Scientist: The surface this nanobody covers is a patch of loops and a short helix on a phytocyanin domain-containing protein from the BOP clade of grasses.

The target is: MWRCLCMSMLFKYSPSAHNVVAVNAAGYKSCSAPRGAKVYKSGSDRVTLARGTNYFICSFPGHCQAGMKIAVTAA

The starting binder is: QVQLQESGGGLVQAGGSLRLSCAASGTLSGILLMGWYRQAPGKEREFVATIISDGRTFYADSVKGRFTISRDNAKNTVYLQMNSLKPEDTAVYYCAVTDRGRPPNPYWGQGTQVTVSS

This is the structural model for those sequences.
Amino acid sequence: MWRCLCMSMLFKYSPSAHNVVAVNAAGYKSCSAPRGAKVYKSGSDRVTLARGTNYFICSFPGHCQAGMKIAVTAA
Amino acid sequence: QVQLQESGGGLVQAGGSLRLSCAASGTLSGILLMGWYRQAPGKEREFVATIISDGRTFYADSVKGRFTISRDNAKNTVYLQMNSLKPEDTAVYYCAVTDRGRPPNPYWGQGTQVTVSS
Repeated sequence: MWRCLCMSMLFKYSPSAHNVVAVNAAGYKSCSAPRGAKVYKSGSDRVTLARGTNYFICSFPGHCQAGMKIAVTAA
Repeated sequence: QVQLQESGGGLVQAGGSLRLSCAASGTLSGILLMGWYRQAPGKEREFVATIISDGRTFYADSVKGRFTISRDNAKNTVYLQMNSLKPEDTAVYYCAVTDRGRPPNPYWGQGTQVTVSS
């Protein structure tokens, strides 16, 4: 099994066009964020990864559905 | 490299209509989404509308029912039909295109001015 050795992830993006929302596996598949989900919107966010698979989407309308999402596993 | 050319802006009276166009040219690996954003003087750039590769469309609440986004896949061109324009719609409108070869960073157009007089 492939493992990510990084302890954090740096998200760089245009904040006027994107954000980063931490979601669970269901939210990743459905492109929805639960109430109270952590939202990053600075354009340059360092995010500490939890052990296991971490899921992130862009919540701008249509972006996650177009493939702007990522799953990353930290051991 | 991808280049975006917006057109269709101008001056229009409240209640009027405009149609914006944005043509994407250059080396494209596959357009994931195309969208419109706007920036009024002294404000941050805000989302207006997007259309994704499967044809689904998404709108800001402030423009729903008045604006319609569409695309011509053969021309790699996205359109924004703006009806029932209000002075609050006055802004520079920017086209943004996200291509499969450079996600998530969009290519941006230079913008086209839309001015709605009362």

Colleague: The structures are computer models, and all effects on binding are predicted from them, not measured. Numbering runs sequentially along each chain, without an antibody scheme. Every mutation is in the binder, and we'll flag target residues as such.

Scientist: We begin with F58W+T98M. Phe58 in CDR2 rests on target Pro61, Gly62 and Gln65, and Thr98 in CDR3 on target Met68. Which way does binding move?

Colleague: Upward, by prediction, so both mutations carry forward. Trp58 covers the same residues with a larger ring, while Met98 also reaches target Ala17 and His18. Binder Thr50 gains a hydrogen bond to the backbone of target Pro61. More buried surface probably helps, though neither mutation can be credited alone.

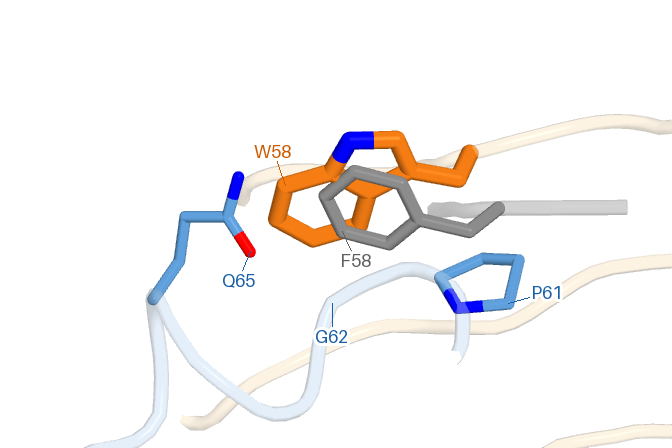
F58W beside target Pro61, Gly62 and Gln65, with the old side chain gray, the new one orange and target residues blue. In every panel, a dashed line is a polar contact in that particular model; some don't hold up in repeat predictions, and the text doesn't count them.

Scientist: In M98V+P103A, that methionine goes, along with a CDR3 proline that grazes target Lys12 and Tyr13. Is it a downgrade from the best design so far?

Colleague: Yes, a predicted downgrade. Val98 reaches only target Met68, Ala103 has no lasting contact, and Thr50 loses its hydrogen bond. Shorter reach or a looser loop could be responsible.

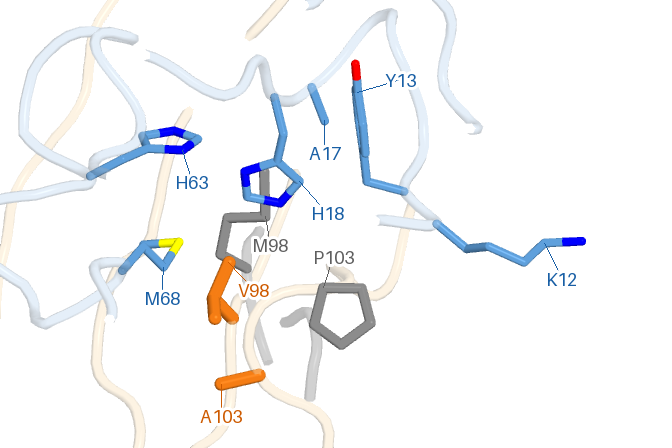
M98V+P103A with target Lys12, Tyr13, Ala17, His18 and Met68.

Scientist: P104G+N105Q+P106V rewrites part of CDR3. Pro104 lies against target His18 and Met68, its backbone hydrogen-bonding to that histidine. Asn105 has no regular partner, and Pro106 touches target Ala17. Keep, cut or indifferent?

Colleague: Keep; modelled binding improves, and we build on this. Gly104 retains the backbone bond, Gln105 stays unengaged, and Val106 touches target Ala17 and His18. Some packing elsewhere is lost, but removing the rigid prolines may let the loop settle more comfortably.

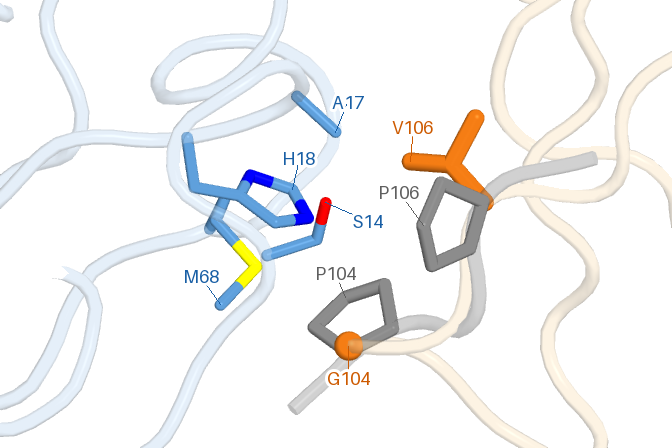
P104G+P106V with target Ser14, Ala17, His18 and Met68.

Scientist: Take I52V+R56P+G104T. In CDR2, Ile52 touches target Gly62 and Gln65, and Arg56 leans on the same glutamine. Gly104 has its bond to target His18. Would this variant lose grip?

Colleague: Yes, its predicted grip loosens greatly. Val52 trades target Gln65 for Ala66, and Pro56 loses contact. Thr104 touches target Tyr13 and bonds to the backbone of target Ser14 instead. Uncovering that side of the glutamine may be part of the cost.

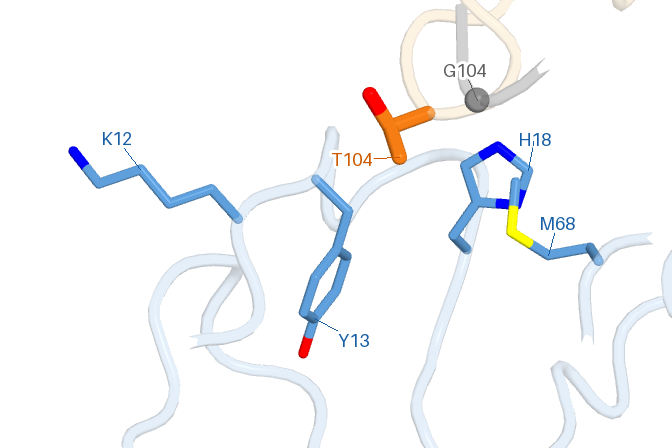
G104T with target Lys12, Tyr13, His18 and Met68.

Scientist: In T50L+V106I, Thr50 of CDR2 now just brushes target Pro61 and Gly62, while Val106 sits on target Ala17 and His18. I only have budget for better binding. Does it qualify?

Colleague: It doesn't; computed binding goes down. Ile106 keeps the same partners, Leu50 makes only glancing contact, and binder Leu33 and Ile52 both lose target Gly62. The bulkier leucine may be nudging its neighbors aside.

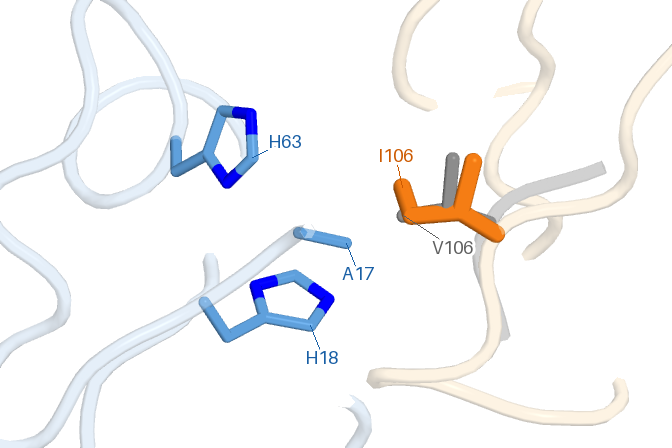
V106I with target Ala17, His18 and His63.

Scientist: M98T+V106P restores two starting residues. Met98 currently skims target His18, His63 and Ala66, and Val106 still touches target Ala17 and His18. What direction does binding take?

Colleague: Downward, in the prediction. Thr98 touches target Met68, Pro106 loses target His18, and the backbone bond to that histidine passes from Gly104 to Pro103. Proline may suit position 106 less well than valine, although this round doesn't isolate it.

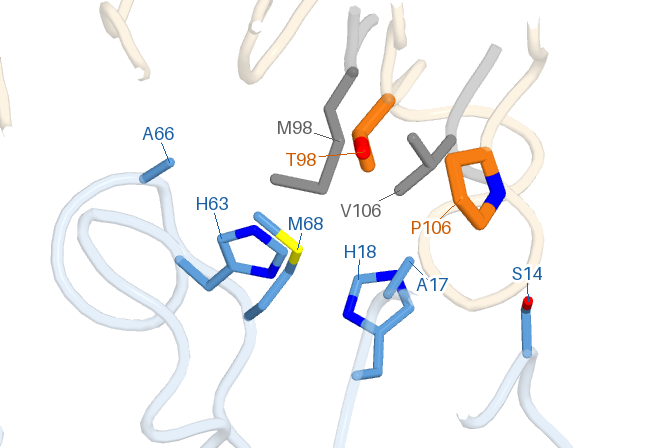
M98T+V106P with target Ala17, His18, His63, Ala66 and Met68.

Scientist: In CDR1 we have L32P+L33A. Leu32 hardly reaches target Ala66, whereas Leu33 nestles against target Gly62, His63 and Ala66. Should I consider this a step down?

Colleague: Yes, it is expected to bind less well. Pro32 makes firmer contact with target Ala66, but Ala33 only grazes it. A methyl group is probably too small to fill the space the leucine occupies beside the helix.

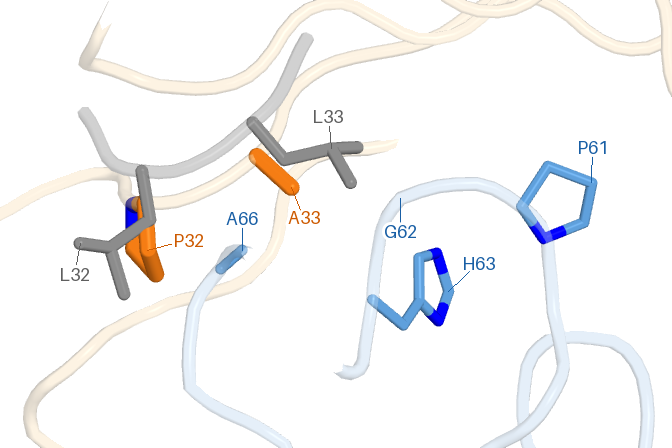
L32P+L33A with target Pro61, Gly62, His63 and Ala66.

Scientist: T50H+R56N replaces the threonine near target Pro61 and Gly62, and the arginine on target Gln65. What's your call?

Colleague: Cut; predicted binding is much worse. No reliable bound arrangement emerges, so contacts can't explain it. My guess is that a histidine ring needs more room than position 50 offers.

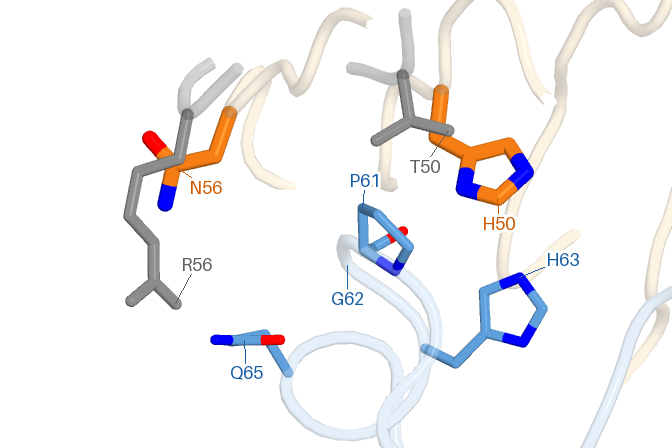
T50H+R56N with target Pro61, Gly62, His63 and Gln65.

Scientist: For L32F+W58Y, Leu32 lightly touches target Ala66, and Trp58 spans target Pro61, Gly62 and Gln65. Would the hold weaken?

Colleague: Yes, the modelled hold weakens. Phe32 settles on target Ala66, but Tyr58 misses target Gln65, Leu33 loses target Gly62 and Ala66, and Gly104 loses its hydrogen bond. New framework contacts from Tyr37 and Arg45 apparently don't compensate.

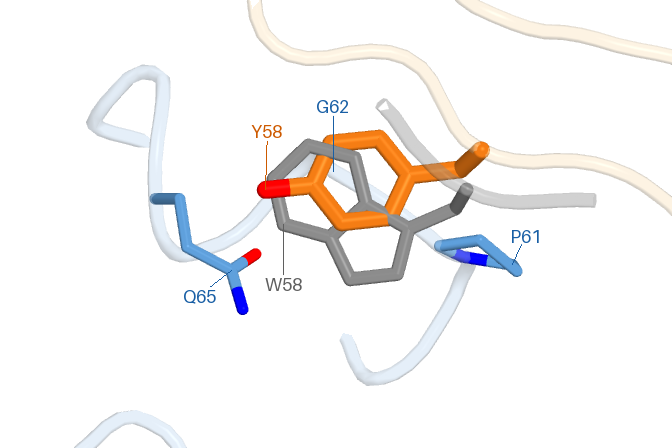
W58Y with target Pro61, Gly62 and Gln65.

Scientist: Consider L32F+T50I+G104P. Leu32 grazes target Ala66, Thr50 grazes target Pro61 and Gly62, and Gly104 bonds to target His18. Does it earn a place in my budget?

Colleague: It doesn't; expected binding falls steeply, and the binder's placement is too uncertain to read contacts from. Crowding at 50 or renewed stiffness at 104 is plausible.

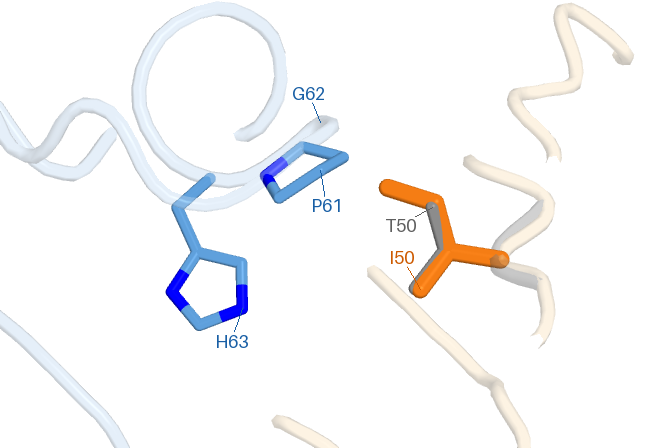
T50I, laid onto the earlier design's pose, with target Pro61, Gly62 and His63.

Scientist: With R56I+M98R+V106T, we replace Arg56 on target Gln65, Met98 near target His18, His63 and Ala66, and Val106 on target Ala17 and His18. Up, down or unchanged?

Colleague: Far down, by prediction, with no trustworthy pose to inspect. A charge at 98 and a hydroxyl at 106 may be costly to bury, since polar groups need partners to replace the water they shed.

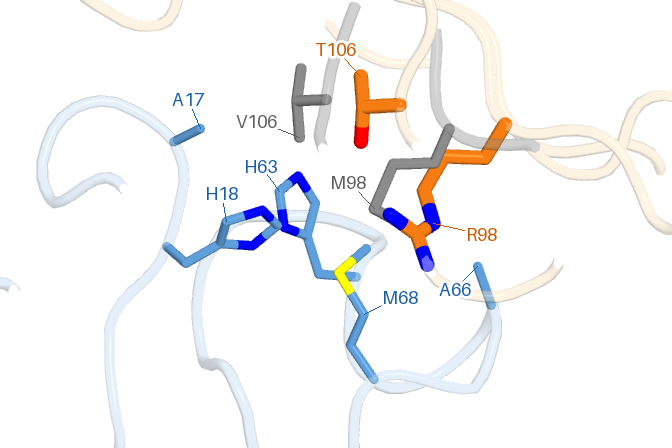
M98R+V106T with target Ala17, His18, His63, Ala66 and Met68.

Scientist: L33I+M98V changes the leucine against target Gly62, His63 and Ala66, and the methionine skimming target His18, His63 and Ala66. Is that a downgrade?

Colleague: No, a large predicted upgrade, and it becomes the best design so far. Ile33 rests on target His63 and Ala66, while Val98 makes only light contacts. Thr50 now meets target Pro61, Ile52 regains target Ala66, and Pro103 takes over the backbone bond to target His18. Compact, beta-branched side chains may help the surrounding loops seat. Since M98V also appears in an earlier losing pair, its value seems to depend on its company, or else Ile33 supplies the gain.

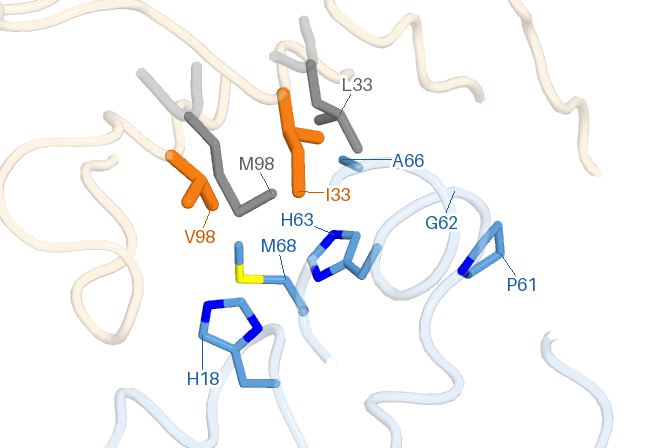
L33I+M98V with target His18, Gly62, His63, Ala66 and Met68.

Scientist: On that design, try P103R+G104A. Pro103 bonds to target His18 and touches target Met68, and the Gly104 backbone now hydrogen-bonds to target Ser14. Keep or cut?

Colleague: Cut; computed binding worsens sharply. Arg103 finds no stable partner, and Ala104 takes over the proline's contacts in place of the bonds to target Ser14. The loop appears to slip, leaving one anchoring residue where there were two.

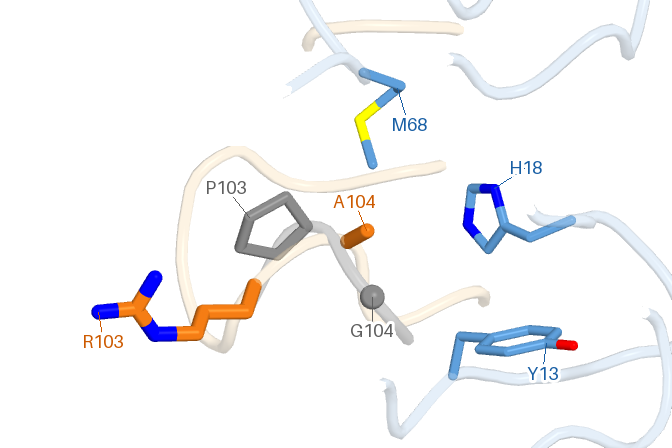
P103R+G104A with target Tyr13, His18 and Met68.

Scientist: W58F+V106P is another return to starting residues. Trp58 covers target Pro61, Gly62 and Gln65. Val106 touches target Ser14, Ala17 and His18, with a backbone bond to that serine. Would the grip loosen?

Colleague: Yes, greatly, in the model. Phe58 keeps the same partners, but Pro106 loses target Ser14 and Thr50 comes off target Pro61. Proline has no backbone NH to donate and phenylalanine offers less surface, so both could contribute.

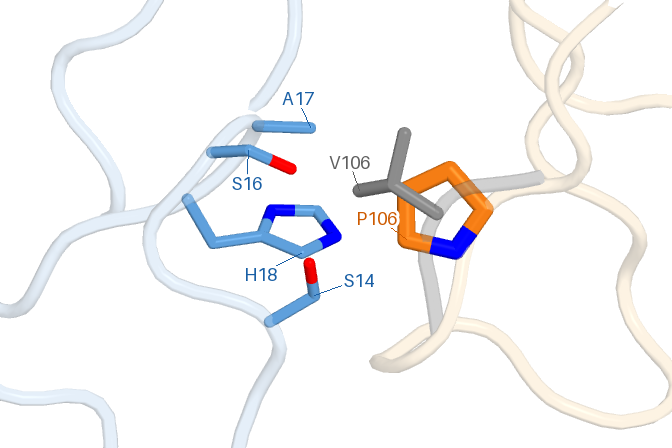
V106P with target Ser14, Ser16, Ala17 and His18.

Scientist: In I52P+V98A, Ile52 starts out on target Gly62, Gln65 and Ala66, and Val98 brushes target His18, His63 and Met68. Is it worth paying for?

Colleague: No; predicted binding drops a long way, and no dependable complex is found. Proline might distort CDR2, and alanine might leave a cavity, but there are no contacts to confirm either.

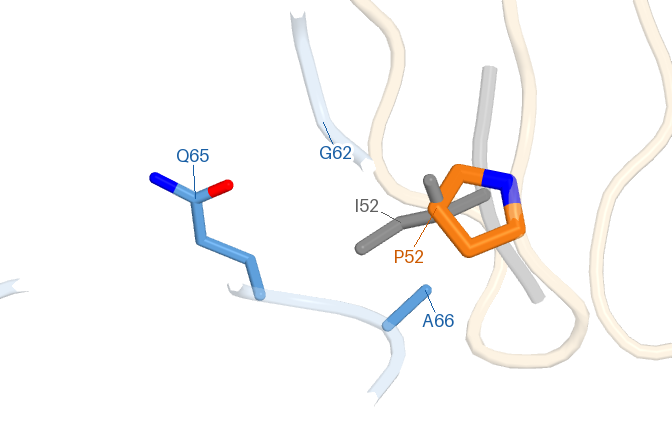
I52P with target Gly62, Gln65 and Ala66.

Scientist: I33N+G104A alters the isoleucine on target His63 and Ala66, and the glycine bonded to target Ser14. Where does binding head?

Colleague: Steeply downward, as computed, and the binder sits differently. Asn33 hydrogen-bonds to target His63 and the backbone of target Pro61, while Ala104 lands on target Ala17 and Phe60. Those new bonds apparently can't replace the previous nonpolar fit and loop anchoring.

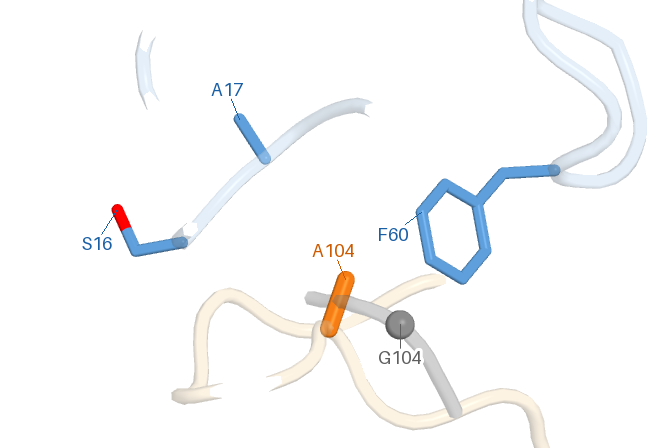
G104A, with the old binder laid onto the new pose, beside target Ser16, Ala17 and Phe60.

Scientist: I52F+V106F puts rings where Ile52 meets target Gly62, Gln65 and Ala66, and where Val106 meets target Ser14, Ala17 and His18. Does it fall below the best design so far?

Colleague: Yes, far below in predicted binding. The pose is unresolved, so I can only suspect that the rings are too bulky for one or both sites.

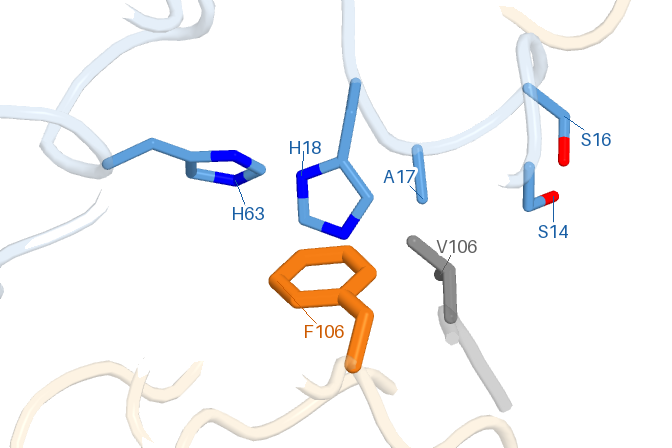
V106F with target Ser14, Ser16, Ala17, His18 and His63.

Scientist: Give me a call on I33V+V98H. Ile33 lies on target His63 and Ala66, and Val98 is just within reach of target His18, His63 and Met68.

Colleague: Cut; modelled binding is much poorer. Val33 swaps target Ala66 for Met68. His98 presses against the valine's neighbors and hydrogen-bonds to target His18, but Pro103 loses target His18 and Met68, and Thr50 loses target Pro61. The new histidine may displace contacts worth more than its own.

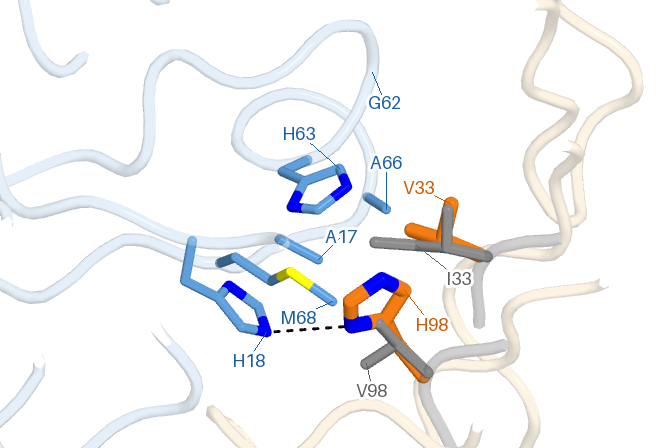
I33V+V98H with target His18, His63, Ala66 and Met68.

Scientist: What about I52V+R56L+G104K? Ile52 touches target Gly62, Gln65 and Ala66, Arg56 shares that glutamine, and Gly104 bonds to target Ser14. Would it lose its hold?

Colleague: Yes, the expected hold is much weaker, with no convincing placement on the target. Lysine may not fit where glycine brings the backbone close, though the CDR2 mutations could matter as much.

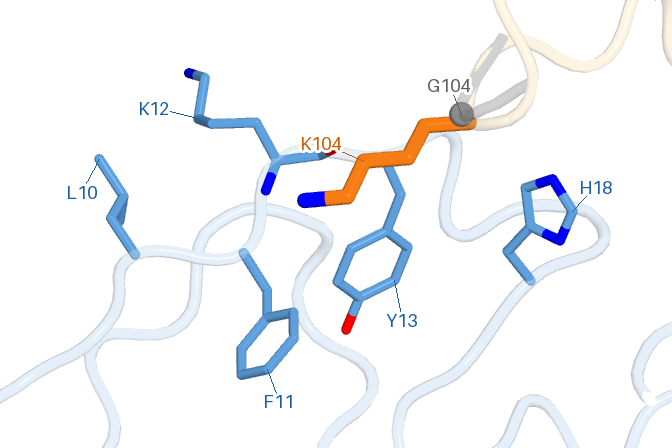
G104K, laid onto the earlier design's pose, with target Leu10, Phe11, Lys12, Tyr13 and His18.

Scientist: Which design comes out best overall?

Colleague: The one carrying L33I+F58W+T98V+P104G+N105Q+P106V. It is predicted to bind far better than the start, and its interface is modelled with confidence.

Its sequence is: QVQLQESGGGLVQAGGSLRLSCAASGTLSGILIMGWYRQAPGKEREFVATIISDGRTWYADSVKGRFTISRDNAKNTVYLQMNSLKPEDTAVYYCAVVDRGRPGQVYWGQGTQVTVSS

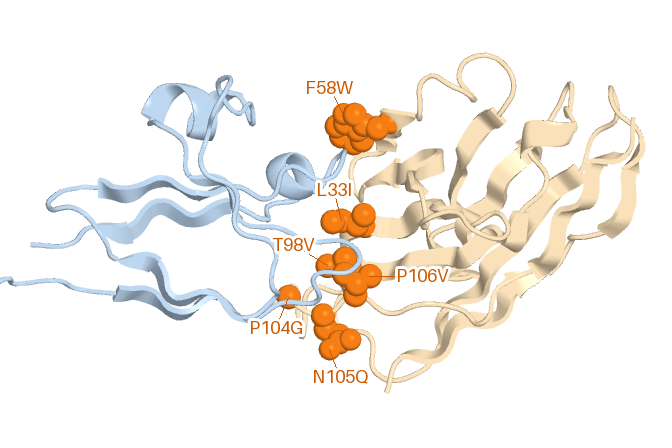
The whole final complex, with the target pale blue, the binder pale orange and side chains that differ from the start as orange spheres.

Scientist: So what does this target want from a binder?

Colleague: The predictions favor close, largely nonpolar coverage of the target from Phe60 to Ala66. That means isoleucines at binder positions 33 and 52, a broad tryptophan at 58, a small threonine at 50 and Arg56 alongside target Gln65, supported by framework Tyr37 and Phe47.

Along the target loop from Ser14 to His18, they favor backbone hydrogen bonds from binder Pro103, Gly104 and Val106, with the valine side chain and framework Trp108 adding packing. Position 98 does best as a compact valine in the company of Ile33.

They disfavor variants that enlarge 50, shrink 33, put histidine or arginine at 98, replace Arg56 or Gly104, or place proline or phenylalanine at 52 or 106. Those mutations all come in combinations, so each warning is an inference. Across these predictions, a new contact or hydrogen bond is no guarantee of improvement, especially when existing anchors are lost.